Biochemist: Phage tail protein X from Campylobacter offers helices and loops where greasy side chains sit among charged ones. How does a nanobody cover the former without stripping water from the latter and leaving them unpaired?

The target sequence is: MKIYIAKDDESLDMICFKFYGSLDQSVYSEFLRENEHLLSKTKLKNGDEVNLPQIEIKTKTKAKYLWE

The starting nanobody, numbered sequentially along its chain, is: EVQLQASGGGLVQAGGSLRLSCAASRSISGAAVLGWYRQAPGKQRELVASIYLGGSTYYPDSVKGRFAISRDNAENTVYLQMNSLKPEDTAVYYCNTQFTPDRDFWGQGTQVTVSS

Structural biologist: Every structure and every shift in binding here is computed, and none is confirmed by measurement. The start, our initial working design, has no reliable docked position.

Biochemist: What happens to binding when the nanobody carries p.Thr100Tyr in CDR3?

Structural biologist: Predicted binding deteriorates. Neither version docks convincingly, so contacts cannot say why.

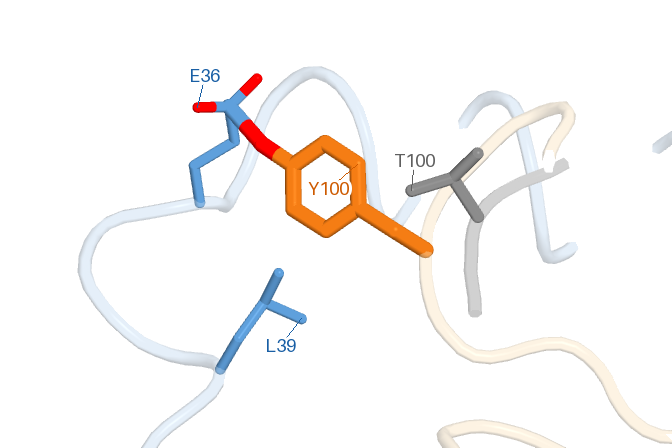
p.Thr100Tyr near target Glu36 and Leu39, old binder overlaid on the new pose, with the old side chain gray, the new orange and target residues blue. Dashes in these pictures mark polar contacts in a single prediction; a bond that most other predictions lack is treated as absent in the text.

Biochemist: Quick check on p.Tyr52Phe and p.Thr57Ile in CDR2, plus p.Pro101Ile in CDR3: gain, loss, or wash?

Structural biologist: A predicted wash. These greasier side chains still yield no dependable pose, and we keep the start.

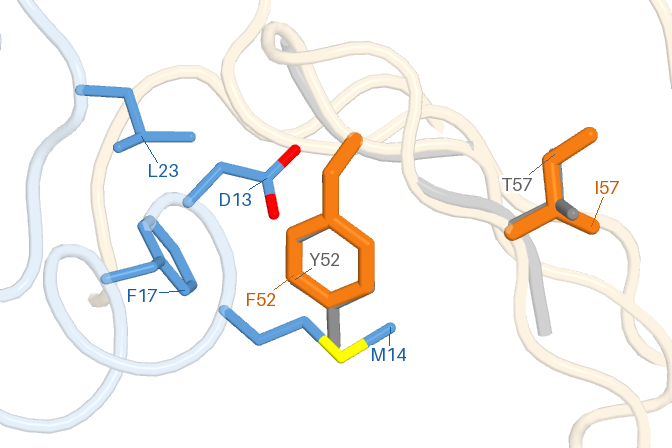
p.Tyr52Phe and p.Thr57Ile with target Asp13, Met14, Phe17 and Leu23.

Biochemist: Is the interaction likely to be reinforced by p.Gly54Tyr in CDR2 with p.Pro101Arg?

Structural biologist: Yes, greatly, in the prediction, and this becomes the working design. A defined pose appears. Binder Tyr54 rests against target Asp13, Leu23 and Tyr28 and hydrogen-bonds to Leu23's backbone. Binder Arg101 bonds to the backbone of target Phe17 and Lys18, and pairs main chains with Gly21. Both offer reach and hydrogen-bond donors that glycine and proline side chains cannot, though neither earns sole credit.

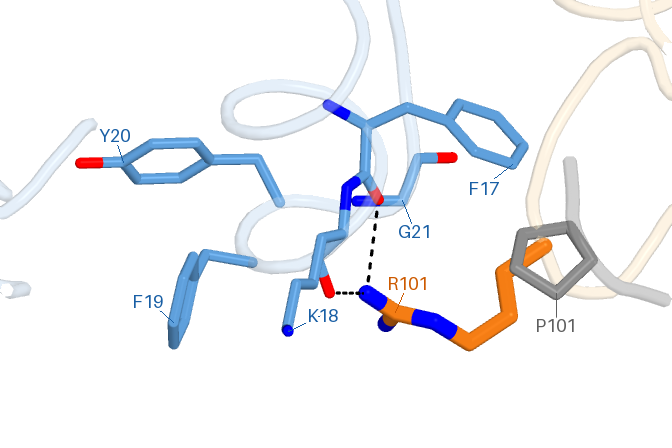
p.Pro101Arg with target Phe17 through Gly21.

Biochemist: With p.Phe99Tyr and p.Thr100Tyr in CDR3, would binding suffer?

Structural biologist: Yes, it is expected to. Binder position 99 only grazes target Phe17 either way. Tyr100 trades threonine's glancing contact with target Phe17 and Gly21 for packing against Ser22, Asp24 and Lys60, but the pose shifts, perhaps at a cost to the overall fit.

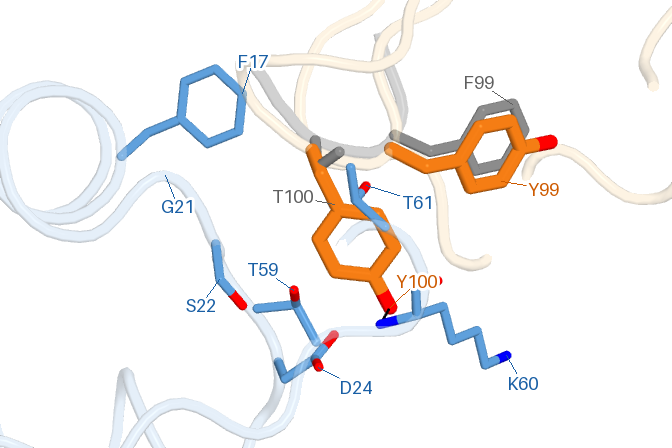
p.Phe99Tyr and p.Thr100Tyr with target Phe17, Ser22, Asp24 and Lys60.

Biochemist: What about p.Val33Ile in CDR1 with p.Thr57Val?

Structural biologist: Modelled binding declines. Binder residue 33 leaves target Phe17 for Gln25 and Tyr28, while 57 goes from brushing Met14 to engaging Leu66. In this shifted pose, binder Tyr52 also loses Phe17. Uncovering that aromatic ring may outweigh the new contacts.

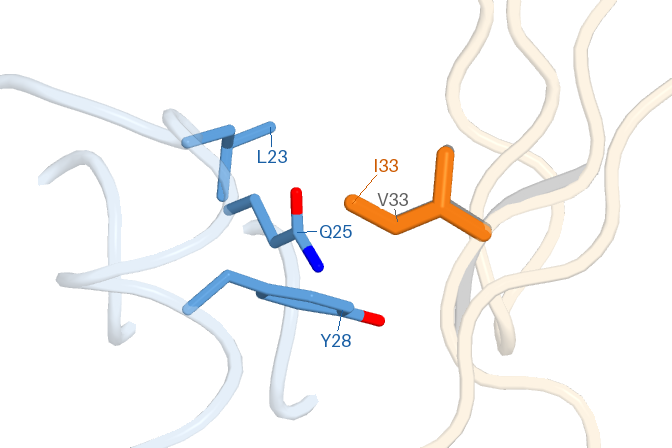
p.Val33Ile with target Leu23, Gln25 and Tyr28, old binder overlaid on the new pose.

Biochemist: And p.Ser56Gly in CDR2: gain, loss, or wash?

Structural biologist: A computed gain, which we carry forward. Serine's side-chain bonds to target Ser11 and Asp13 disappear, as does its contact with Met14. However, the backbone bond to Asp13 remains, and the backbones of binder Tyr54 and Gly55 now join in. Glycine's flexibility plausibly lets the loop cradle that carboxylate.

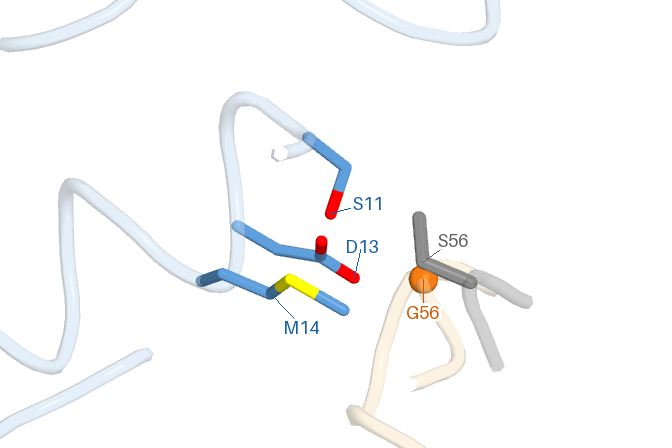
p.Ser56Gly with target Ser11, Asp13 and Met14.

Biochemist: Might p.Tyr52Val, p.Tyr54Val and p.Thr100Leu strengthen the interaction?

Structural biologist: No, they are predicted to undermine it severely, leaving no credible pose. Binder Tyr52 covers target Asp13, Met14, Phe17 and Leu23 in the working design. Valines probably cannot replace the two broad rings, although Leu100 may contribute too.

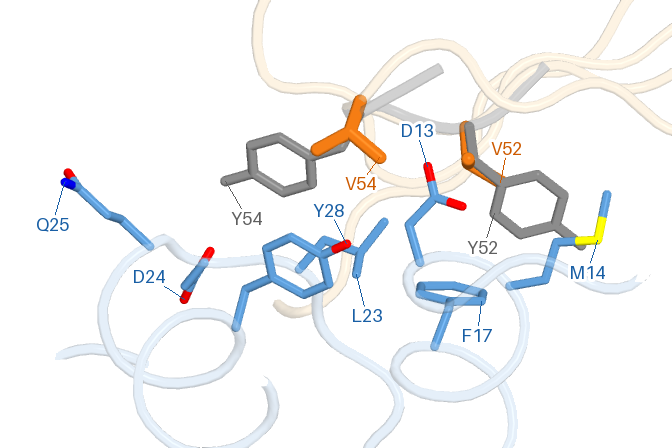
p.Tyr52Val and p.Tyr54Val with target Asp13, Phe17, Leu23 and Tyr28, overlaid on the earlier pose.

Biochemist: Would p.Thr100Tyr alone hurt the current working design?

Structural biologist: Yes, badly, by prediction. Threonine only skims target Phe17 and Gly21, yet replacing it abolishes reliable docking. The loop may be unable to seat a ring in this context.

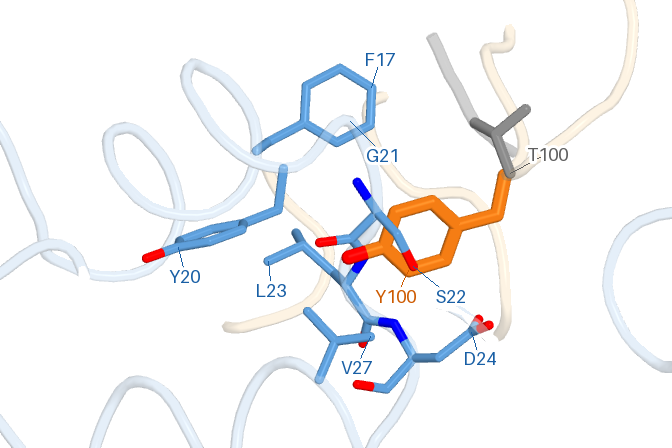
p.Thr100Tyr with target Phe17, Gly21, Ser22 and Asp24, overlaid on the earlier pose.

Biochemist: What does p.Asp102Glu in CDR3 do?

Structural biologist: Predicted binding falls sharply. Neither acid touches the target consistently, so contacts do not explain it.

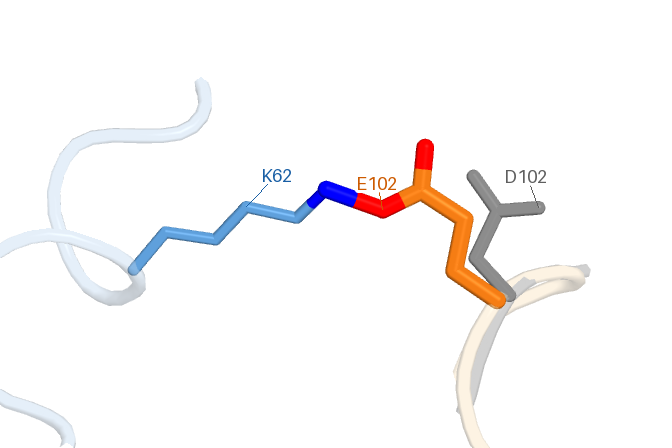
p.Asp102Glu with target Lys62.

Biochemist: Gain, loss, or wash for p.Thr100Tyr, p.Arg103Leu and p.Asp104Gln, all in CDR3?

Structural biologist: A predicted gain, and our new working design. Binder Tyr100 now nestles against target Ser22, Asp24, Thr61, Lys62 and Tyr65, hydrogen-bonding to Asp24. Where Arg103 brushed target Trp67 and Glu68, Leu103 lies against Tyr65, a suitably nonpolar pairing. Position 104 has no lasting contact before or after.

Elsewhere, binder Phe99 gains target Tyr65, Arg101 bonds to Phe19's backbone, and Asp102 forms a salt bridge with Lys62. Since tyrosine alone fares poorly, one or both companion changes probably help accommodate it.

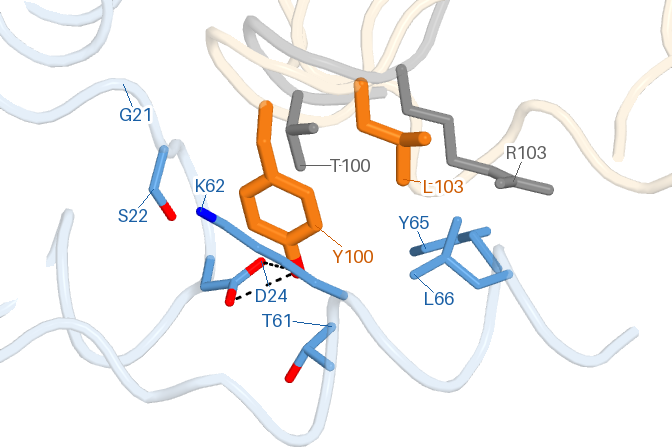
p.Thr100Tyr and p.Arg103Leu with target Ser22, Asp24, Thr61, Lys62 and Tyr65.

Biochemist: Is p.Tyr54Gly likely to reinforce binding?

Structural biologist: No, the predicted loss is large, and docking becomes uncertain. Glycine has nothing to lay against target Asp13, Leu23 and Tyr28, nor a hydroxyl for Leu23's backbone. This isolated reversal supports Tyr54 as an anchor.

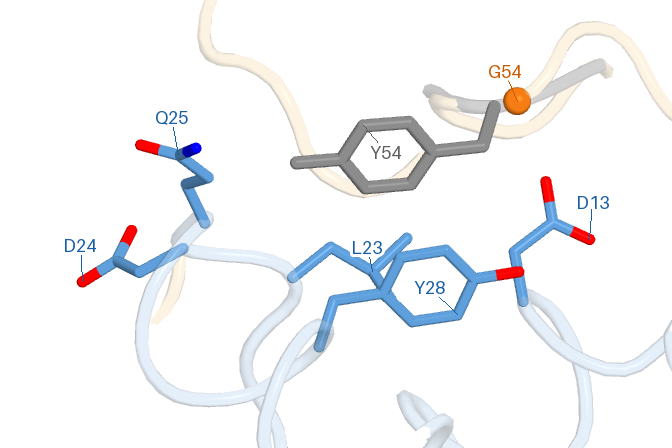
p.Tyr54Gly with target Asp13, Leu23 and Tyr28, overlaid on the earlier pose.

Biochemist: If we made p.Gly56Ser, p.Tyr100Thr and p.Asp102Glu, would binding suffer?

Structural biologist: Yes, heavily, in the model. Ser56 regains its old contacts, but binder Tyr54 and Gly55 lose their backbone bonds to target Asp13. Thr100 gives up the ring's packing and Asp24 bond, Glu102 merely brushes target Lys62, and Arg101 releases Phe19. Both loops loosen, so the blame cannot be divided.

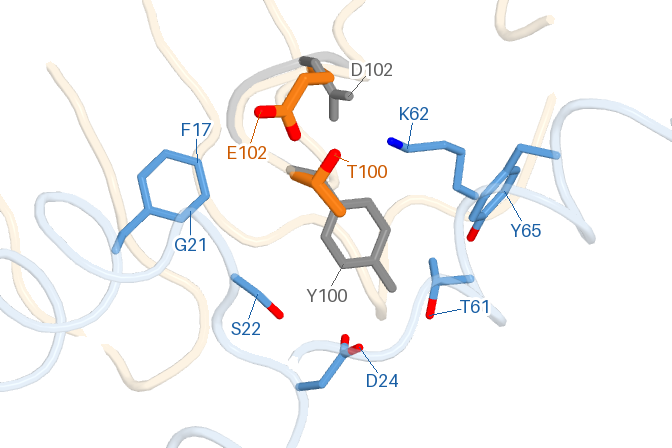
p.Tyr100Thr and p.Asp102Glu with target Asp24, Thr61, Lys62 and Tyr65.

Biochemist: What happens with p.Tyr100Ile and p.Asp102Asn?

Structural biologist: Expected binding drops steeply, with no settled pose. Isoleucine cannot hydrogen-bond to target Asp24, and asparagine lacks the charge to pair with Lys62. Either could matter.

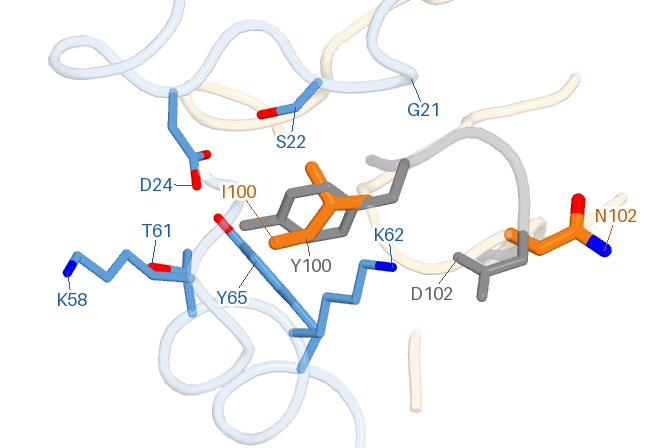
p.Tyr100Ile and p.Asp102Asn with target Asp24, Lys62 and Tyr65, overlaid on the earlier pose.

Biochemist: How about p.Tyr52Ser, p.Tyr54Met and p.Tyr100Phe: gain, loss, or wash?

Structural biologist: A large computed loss, without a trustworthy pose. The CDR2 rings covering target Phe17 and Leu23 go, along with the hydroxyl that reaches Asp24. We cannot tell what that hydroxyl alone is worth.

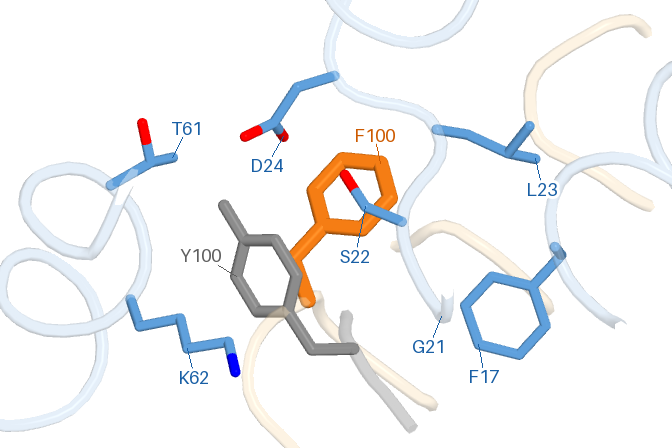
p.Tyr100Phe with target Ser22, Asp24, Thr61 and Lys62, overlaid on the earlier pose.

Biochemist: Could p.Tyr52Leu with p.Arg101Met reinforce the interaction?

Structural biologist: No, the prediction is far weaker and no clear pose emerges. Leucine offers less surface to target Met14, Phe17 and Leu23, while methionine cannot reproduce arginine's bonds to the Lys18 and Phe19 backbone. Greasiness alone seems insufficient.

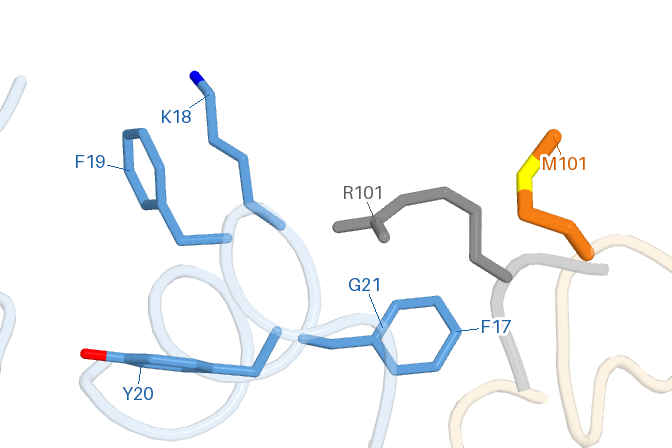
p.Arg101Met with target Phe17 through Gly21, overlaid on the earlier pose.

Biochemist: Would binding suffer from p.Val33Gln, p.Tyr58Glu in CDR2, and p.Arg101Tyr?

Structural biologist: Yes, by prediction. Polar Gln33 only skims target Phe17, where valine sits snugly, although Glu58 contacts Met14 more than tyrosine does. Tyr101 keeps target Gly21 but loses the Lys18 and Phe19 bonds, and binder Tyr100 slips off Tyr65. Those losses probably outweigh the added contact.

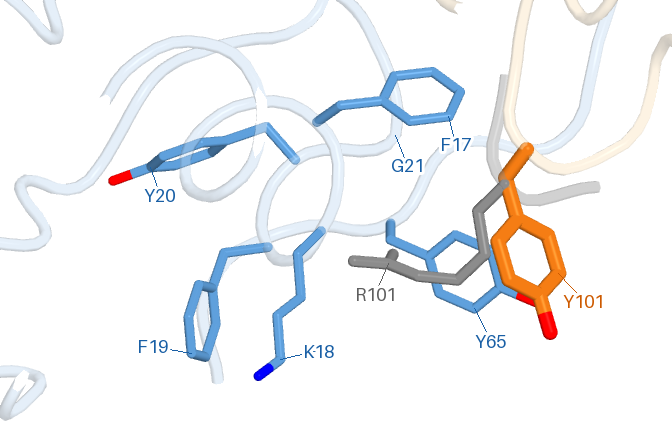
p.Arg101Tyr with target Lys18, Phe19, Gly21 and Tyr65.

Biochemist: What follows from p.Tyr54Asn, p.Arg101Met and p.Asp102Trp?

Structural biologist: Modelled binding deteriorates greatly, and the nanobody docks differently. Asn54 leaves tyrosine's patch and just grazes target Ser29, Glu30 and Arg33. Met101 moves to target Ser11, Leu12 and Lys41 through Leu44, with backbone bonds to Asp13 and Tyr28. Trp102 bonds to Asp13 in place of the Lys62 salt bridge. These new contacts evidently fail to compensate.

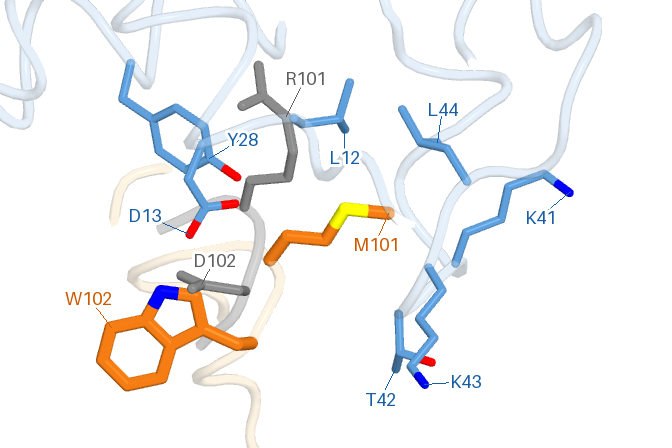
p.Arg101Met and p.Asp102Trp with target Leu12, Asp13 and Lys41 through Leu44, old binder overlaid on the new pose.

Biochemist: And p.Tyr54Met alone: gain, loss, or wash?

Structural biologist: A predicted loss, though milder than with glycine. Methionine retains the Asp13 backbone bond and packing against target Asp13 and Tyr28, but loses Leu23 entirely. Binder Tyr52 also leaves Leu23, and framework Lys64 loses its salt bridge to target Asp9. Bulk apparently does part of tyrosine's job, with ring and hydroxyl supplying the rest.

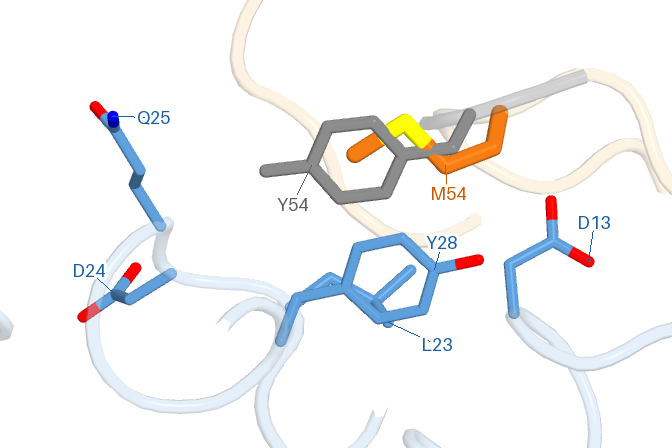
p.Tyr54Met with target Asp13, Leu23 and Tyr28.

Biochemist: Which design comes out best overall?

Structural biologist: The one carrying p.Gly54Tyr, p.Ser56Gly, p.Thr100Tyr, p.Pro101Arg, p.Arg103Leu and p.Asp104Gln. It docks confidently and is predicted to bind far better than the start.

Its sequence is: EVQLQASGGGLVQAGGSLRLSCAASRSISGAAVLGWYRQAPGKQRELVASIYLYGGTYYPDSVKGRFAISRDNAENTVYLQMNSLKPEDTAVYYCNTQFYRDLQFWGQGTQVTVSS

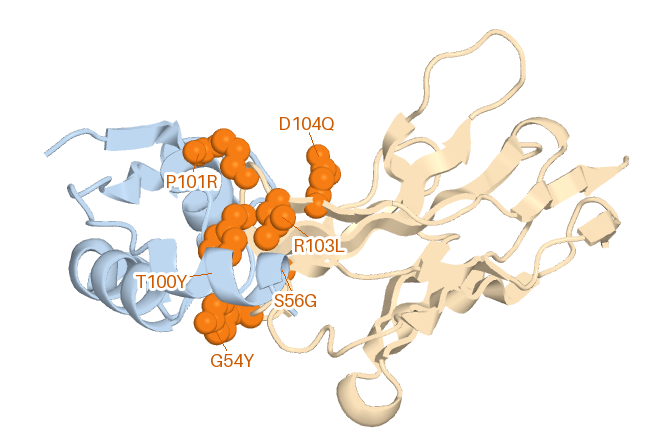
The final complex, target pale blue and binder pale orange, with side chains differing from the start as orange spheres.

Biochemist: So what does this target want?

Structural biologist: The predictions favor tyrosines at binder positions 52 and 54, with compact nonpolar Val33, covering target Phe17, Leu23 and Tyr28. Glycine at 56 helps the CDR2 backbone surround target Asp13. In CDR3, they favor Arg101 donating to the target backbone, Asp102 facing Lys62, and Tyr100 reaching Asp24, provided it comes with Leu103 against Tyr65 and Gln104, whose separate roles are unresolved.

They disfavor shrinking Tyr54, lengthening Asp102, and introducing Tyr100 without its companions. Combinations that remove Tyr52 or Arg101 from the docked designs also fare poorly, as do those that buy new contacts by displacing the pose.